User: What is the target?

Expert: It is a plant protein, Luminal-binding protein 3-like, though the sequence used may cover just one domain.

User: Here are the starting sequences.

Target: MVKEAEMFAEEDKKIKESINAKNRFENYVYNMKSTINDKDKLADKIESDDKEMMESALKEAMEWLDDNQKAEKEDFDEKLKELEQVCNPIIKKVYDKSGGARSPSESDDDDDNIHEL

Binder, a 78-residue minibinder: SPMSEEEKEAMKKLRISILIIFMLILELIKKISGEEDDAATEKAFKAFKKKLEKMSYAELKKAKKKLEALKKALKKLQ

Backbone model:
């Protein structure tokens, strides 16, 4: 009885963890799709090659999700990490170029510098 | 004969797919080595992107298979 109750509780915990990880993965995918396609956010600020790369990564992520609805937490976390490693640097680059807070000290040189030669 | 728009799009999608795998490989290498050199990483990425633009469809498919195998091998070292 005690060991059986502990096994049941552990299985229930794993199911909840998987659902939570799936939700985090889905939320990232949908939020990122919204961000890169909304003109009031970043749609007009992302270089076309970078946007295509993000769109390809997001499409592959959604296709993987469709095929892996019952994956474990670790599988969702790994896929999310890979997606973040593609998308987050691009978002950071866009944010840094627009100056984020438009601090003069750090975004100043982007316009001057590139391909002086 | 000239490439169709569908063939051009397939080539582009294949190059993007390879770039994603390459980016993930570079991140694995940084984690395994413990070294972070973002300038060198960016330079390698840009050079590889230019290299892919010159490759045929057959060369791109071969490169993708090699990079997938490398990614799998690097994951085992992690």
């Amino acid at each position: 009885m005690v060991k059986e109750a502990e096994m049941f509780a552990e299985e229930d915990k794993k199911i909840k963890e998987s659902i939570n990880a799936k939700n985090r993965f889905e939320n990232y995918v949908y939020n990122m799709k919204s961000t890169i396609n909304d003109k009031d956010k970043l749609a007009d600020k992302i270089e076309s090659d970078d946007k295509e790369m993000m769109e390809s990564a997001l499409k592959e992520a959604m296709e993987w999700l469709d095929d892996n609805q019952k994956a474990e937490k670790e599988d969702f976390d790994e896929k999310l990490k890979e997606l973040e490693q593609v998308c987050n640097p691009i978002i950071k680059k866009v944010y840094d170029k627009s100056g984020g807070a438009r601090s003069p000290s750090e975004s100043d040189d982007d316009d001057d510098n590139i391909h002086e030669l | 004969s000239p490439m169709s728009e569908e063939e051009k799009e397939a080539m582009k999608k294949l190059r993007i797919s390879i770039l994603i795998i390459f980016m993930l490989i570079l991140e694995l290498i940084k984690k395994i080595s413990g070294e972070e050199d973002d300038a060198a990483t960016e330079k390698a990425f840009k050079a590889f992107k230019k290299k892919l633009e010159k490759m045929s469809y057959a060369e791109l498919k071969k490169a993708k298979k090699k990079l997938e195998a490398l990614k799998k091998a690097l994951k085992k070292l992690q």

What is the site like?

Expert: It is a helical surface where the target's nonpolar Met53, Ala57, Val86 and Pro89 lie among acidic residues (Asp49, Glu52, Glu78, Glu82, Asp96), lysines (Lys81, Lys92, Lys93) and polar Ser56 and Gln85. Every structure and change in binding here is a prediction, not a measurement. Each variant is built on and compared with the baseline, the best design so far.

User: What does Lys75→Asn do in the binder's third helix?

Expert: It ranks about level with the baseline and is not kept. Lys75 forms salt bridges with the target's Glu78 and Glu82, which neutral asparagine cannot do. The bridges may be dispensable, but the variant's placement is too uncertain to tell.

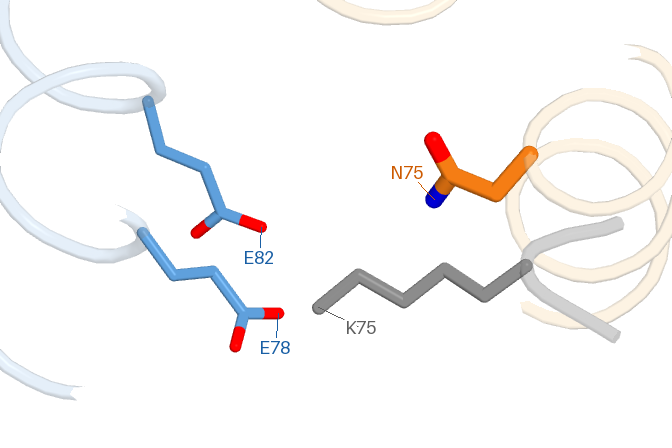
Lys75→Asn by target Glu78 and Glu82, with the old side chain gray, the new one orange and target residues blue. In every panel, a dashed line is a polar contact in that particular model; some don't hold up in repeat predictions, and the text doesn't count them.

User: And Met23→Asn, in the first helix?

Expert: That scores below the baseline. Met23 rests against the target's Val86, and a shorter, polar side chain probably suits that greasy neighbor less well. No reliable bound structure emerges to check this.

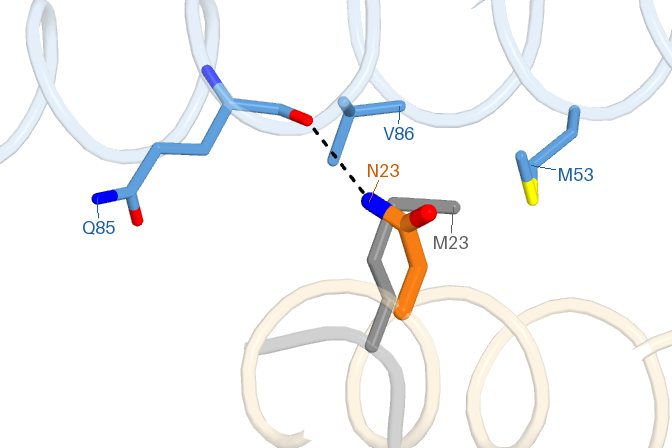
Met23→Asn with target Met53, Gln85 and Val86.

User: How about Ile20→Met, one turn away?

Expert: The swap is computed to be unfavorable. Ile20 sits against the target's Met53 and Ala57. Methionine's position is unresolved, but since it is also hydrophobic, isoleucine's compact, branched shape may be what counts.

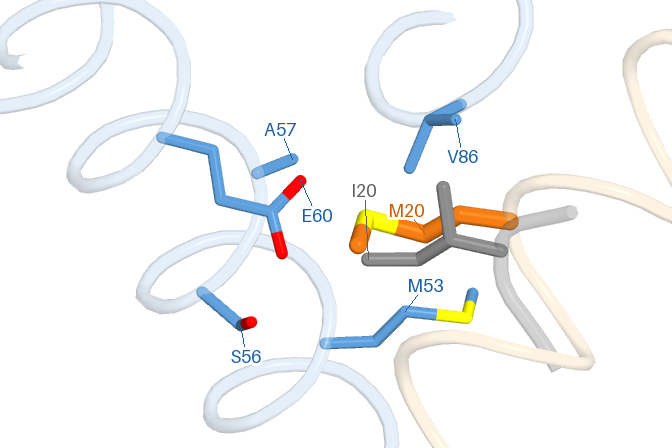
Ile20→Met among target Met53, Ser56, Ala57, Glu60 and Val86.

User: What about Lys75→Arg?

Expert: It ranks lower, with no dependable docking. Arginine keeps the charge that pairs with the target's Glu78 and Glu82, while asparagine drops it at no evident cost, so charge cannot explain both results. Arginine's bulk may be awkward here.

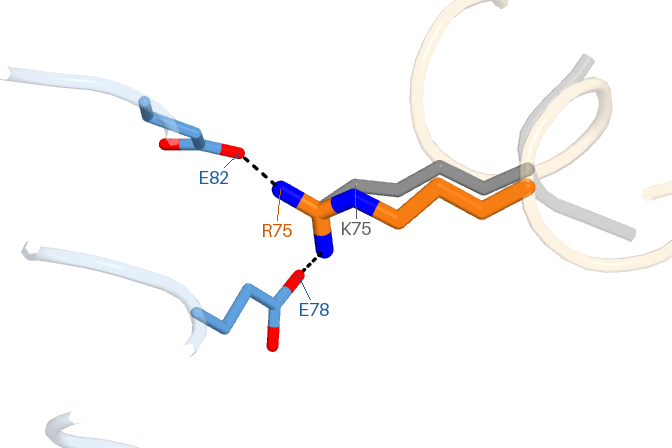
Lys75→Arg beside target Glu78 and Glu82.

User: Suppose Ile20→Phe comes with Met23→Val.

Expert: The pair scores below the baseline. A large ring replaces the side chain touching the target's Met53 and Ala57, and a short branch replaces the one reaching Val86. The arrangement becomes uncertain, and either swap could be responsible.

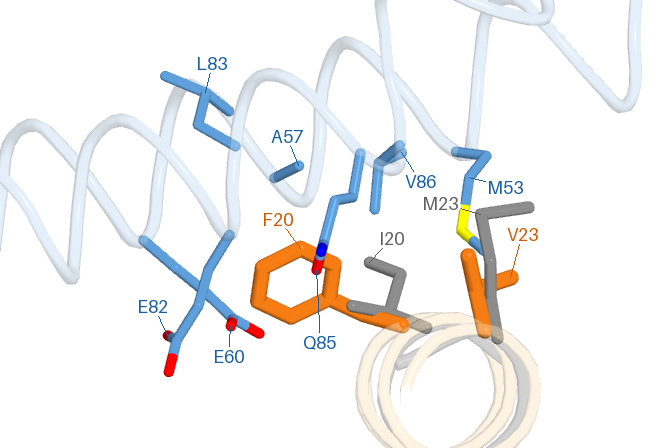
Ile20→Phe and Met23→Val with target Met53, Ala57, Glu60, Glu82, Leu83, Gln85 and Val86.

User: How does Lys49→Tyr fare, in the second helix?

Expert: It ranks lower. The binder's Lys49 forms a salt bridge with the target's Asp49, which happens to share its number. Losing the positive charge is a plausible cause, though the model cannot place the variant with confidence.

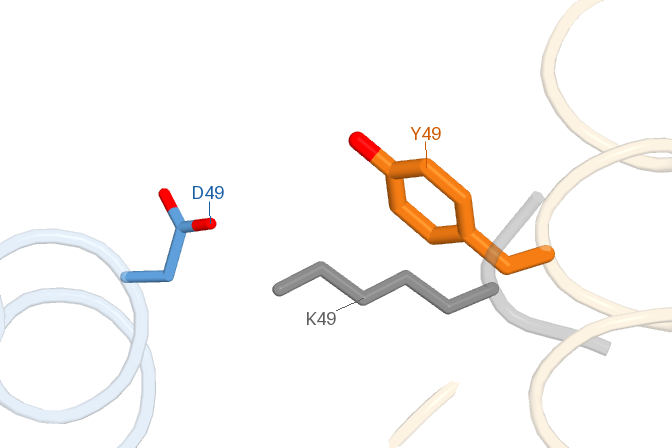
Lys49→Tyr next to target Asp49.

User: And Met23→Asn together with Lys49→His?

Expert: This is computed to be unfavorable, and its geometry is unclear. Mostly neutral histidine is a doubtful partner for the target's Asp49, but Asn23 already does poorly alone, so histidine's share is unknown.

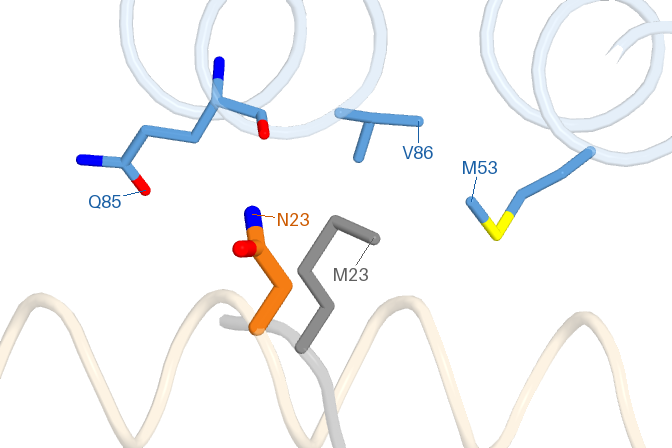
Met23→Asn near target Met53, Gln85 and Val86.

User: What happens with Ile16→Glu?

Expert: The variant falls below the baseline in score. Ile16 lies against the target's Glu52 and Met53. Glutamate would bring a like charge to the former and poor nonpolar cover to the latter, although no trustworthy structure confirms it.

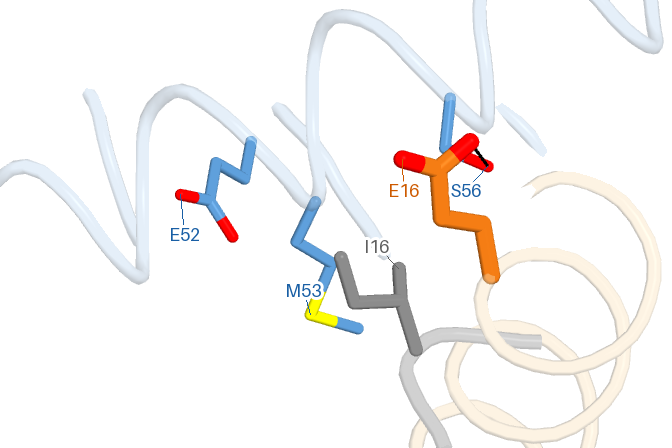
Ile16→Glu facing target Glu52, Met53 and Ser56.

User: How about Lys12→Arg with Glu27→Gln?

Expert: Together they rank higher and become the baseline. Arg12 retains the salt bridge to the target's Glu52, and Gln27 touches its Gln85 as glutamate did. Elsewhere, binder Leu19 gains contact with target Met53, and binder Leu24 with target Val86. Snugger packing or less negative charge near an acidic surface may help, but neither swap can be credited alone.

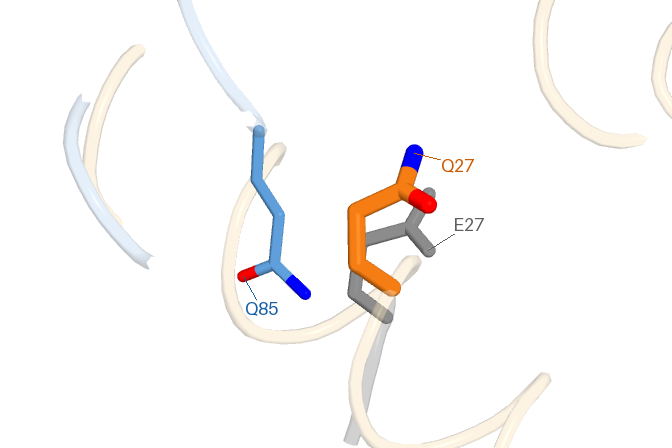
Glu27→Gln beside target Gln85.

User: What does Lys31→Glu do?

Expert: It scores above the baseline and is carried forward. Lys31 sits close to the target's Lys81, positive against positive. Glu31 instead forms a salt bridge with that lysine and a hydrogen bond to the target's Gln85. Turning repulsion into attraction is the likely benefit.

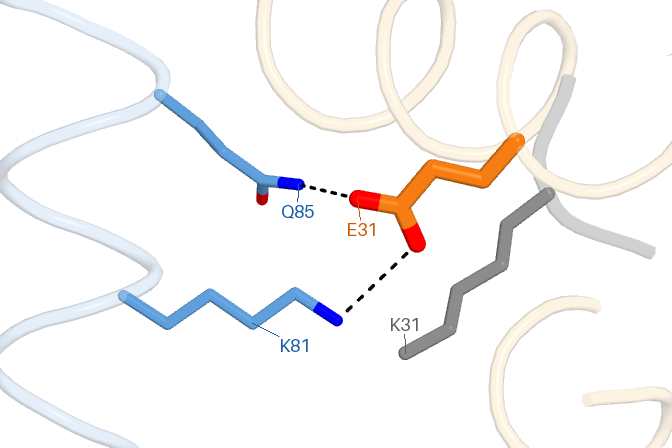
Lys31→Glu with target Lys81 and Gln85.

User: And Leu24→Phe with Lys49→His?

Expert: That variant ranks far lower and has no clear bound position. Leu24 nestles against the target's Glu82, Gln85 and Val86, where a ring may be too large. The bridge to its Asp49 is also at risk, so the causes cannot be separated.

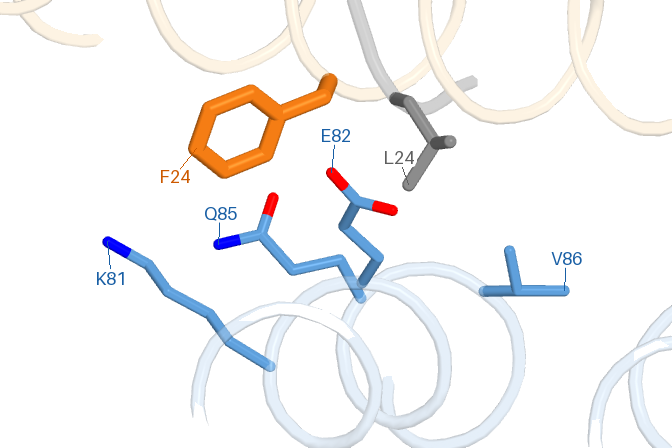
Leu24→Phe among target Lys81, Glu82, Gln85 and Val86.

User: What about Arg12→Val with Ile20→Phe?

Expert: The combination is computed to be strongly unfavorable. Valine cannot replace arginine's salt bridge to the target's Glu52, and phenylalanine may crowd its Met53. Both explanations are tentative, since the complex is poorly defined.

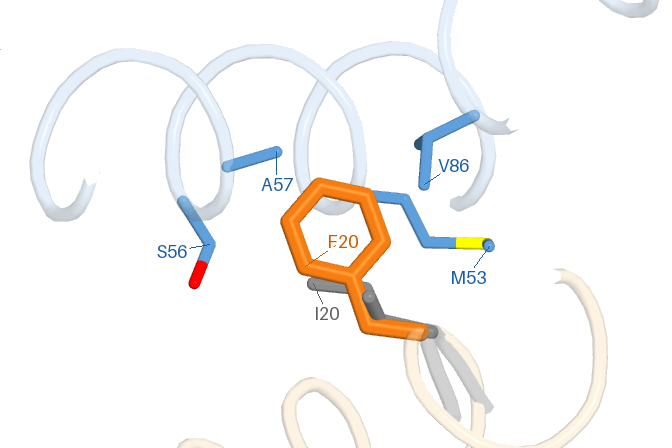
Ile20→Phe laid onto the earlier design's pose, with target Met53, Ser56, Ala57 and Val86.

User: How does Leu24→Ile fare?

Expert: It scores far above the baseline and takes its place. Isoleucine touches the same target residues as leucine: Glu82, Gln85 and Val86. Around it, binder Ile20 gains contact with target Ser56, Gln27 with target Pro89, and Lys75 now packs against target Glu82, while Leu19 loses its packing on target Met53. Branching nearer the backbone may let the helix seat better, though these contacts do not fully explain so large a gain.

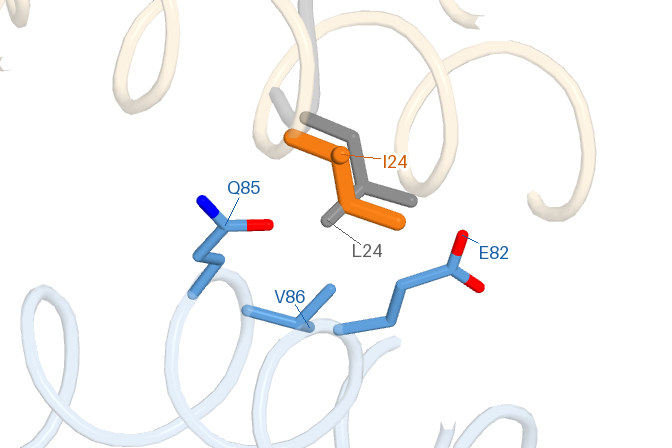
Leu24→Ile against target Glu82, Gln85 and Val86.

User: Suppose Asp38→Pro comes with Lys49→Leu.

Expert: The result ranks much lower, without a credible docking. Binder Asp38 bridges to the target's Lys92, though it is also near the like-charged Asp96. Proline removes that charge and may disturb the second helix, while leucine cannot pair with the target's Asp49. Either could contribute.

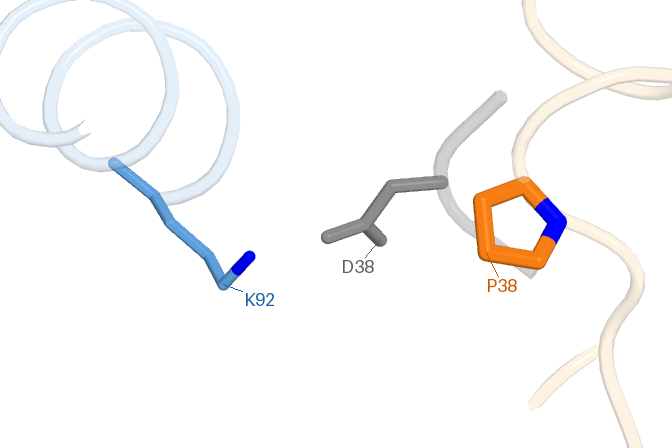
Asp38→Pro laid onto the earlier design's pose, near target Lys92.

User: And Ile20→Phe with Gln27→Asn?

Expert: These score well below the baseline. Ile20 fits against the target's Met53, Ser56 and Ala57, and shorter asparagine may not reach its Gln85 and Pro89 as Gln27 does. The new contacts are uncertain. Every variant with Phe20 ranks lower, but each includes another swap.

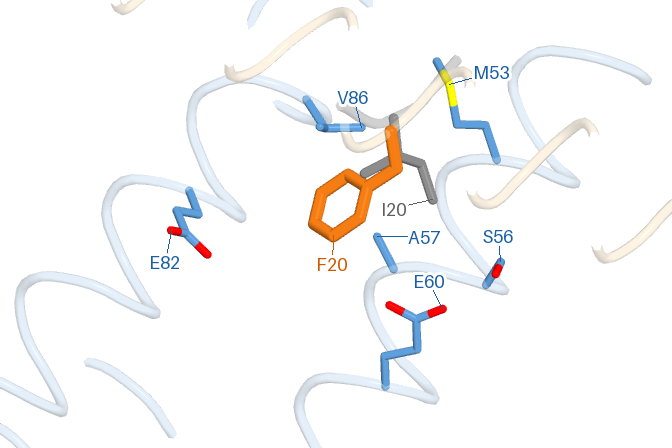
Ile20→Phe with target Met53, Ser56, Ala57, Glu60, Glu82 and Val86.

User: What about Ile20→Met with Met23→His?

Expert: This pair is computed to be highly unfavorable. Met20 keeps the target's Met53 and Ala57 but trades Ser56 for Val86. His23 keeps the target's Met53 and Pro89 and adds Val86 and Ile90. Touching more is evidently not enough, and burying a polar ring among nonpolar residues may be costly. Met20 also ranks lower alone, so histidine cannot take all the blame.

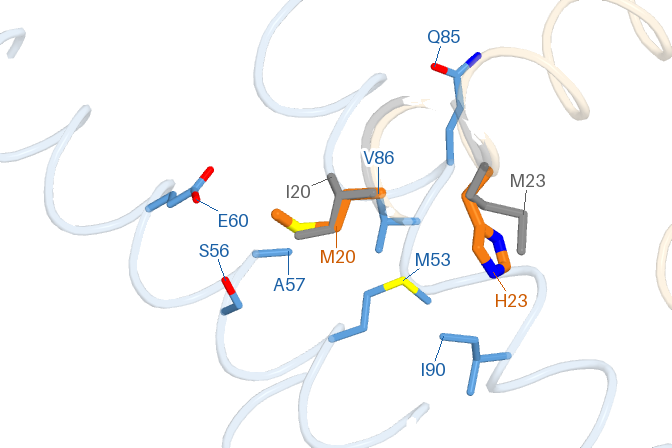
Ile20→Met and Met23→His amid target Met53, Ser56, Ala57, Glu60, Gln85, Val86 and Ile90.

User: How about Ile16→Val with Leu19→Glu?

Expert: The score is about unchanged, and the baseline stays. Val16 keeps the target's Glu52 but loses Met53, which position 19 only grazes as either leucine or glutamate. Binder Lys49 also stops packing against target Asp49. These contacts seem peripheral, unless the swaps offset each other.

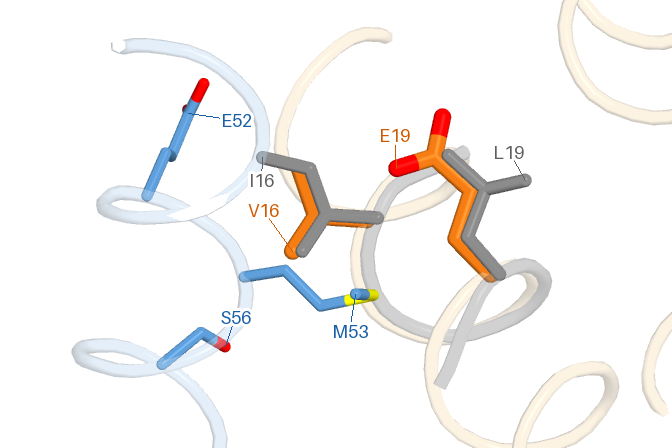
Ile16→Val and Leu19→Glu near target Glu52, Met53 and Ser56.

User: And Asp38→Phe with Phe45→Met?

Expert: They rank lower. Phe38 leans on the target's Lys92 instead of forming a salt bridge, and Met45 still touches its Met53, but without a broad ring. Binder Lys49 again loses its packing on target Asp49. Any of these could outweigh the relief from repulsion with the target's Asp96.

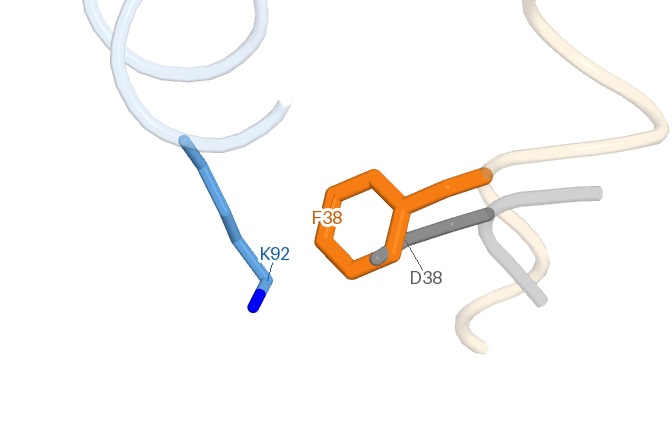
Asp38→Phe beside target Lys92.

User: What does Lys49→Phe do?

Expert: It scores far below the baseline, and its placement is unreliable. Lysine both lies along the target's Asp49 and pairs with its charge, whereas phenylalanine offers no charge. Together with the tyrosine result, this suggests the salt bridge matters.

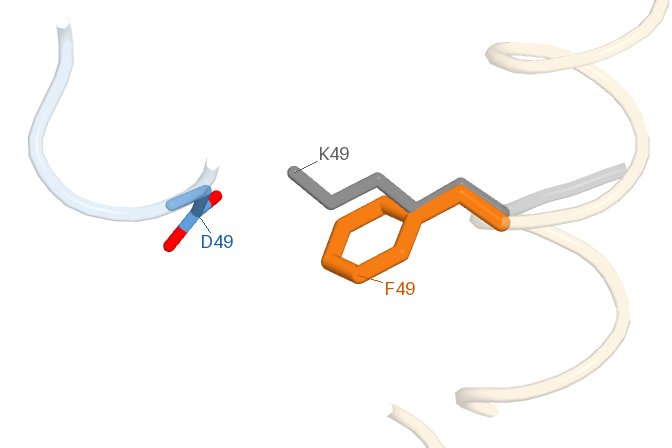
Lys49→Phe next to target Asp49.

User: Which design comes out best overall?

Expert: The one carrying Lys12→Arg, Glu27→Gln, Lys31→Glu and Leu24→Ile. It ranks far higher than the start, and its interface is predicted with confidence.

Its sequence: SPMSEEEKEAMRKLRISILIIFMIILQLIKEISGEEDDAATEKAFKAFKKKLEKMSYAELKKAKKKLEALKKALKKLQ

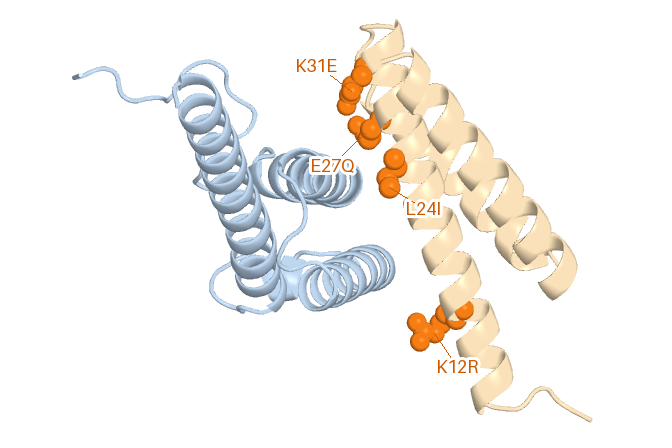
The whole final complex, with the target pale blue, the binder pale orange and side chains that differ from the start as orange spheres.

User: So what does this target want from a binder?

Expert: The predictions favor a closely fitted nonpolar center, mostly on the first helix. Binder Ile20 covers target Met53, Ser56 and Ala57, Met23 meets target Met53 and Pro89, and Ile24 fits against target Glu82, Gln85 and Val86. Shape appears crucial, with isoleucine preferred over methionine at 20 and over leucine at 24. Binder Ile16 and Phe45 add cover on target Met53, and Gln27 lies against target Gln85 and Pro89.

Around that center, they favor complementary charges, most clearly binder Glu31 opposite target Lys81 and binder Lys49 opposite target Asp49. The best design also pairs its Arg12, Asp38 and Glu42 with the target's Glu52, Lys92 and Lys93, respectively, and its Lys71 and Lys75 with the target's Glu82, though none of these is shown to be essential.

In the binder, the predictions argue against glutamate at 16, asparagine at 23, lysine at 31, aromatic rings at 49 and arginine at 75. Phenylalanine at 20 or 24 also looks unpromising, although that evidence comes only from paired swaps.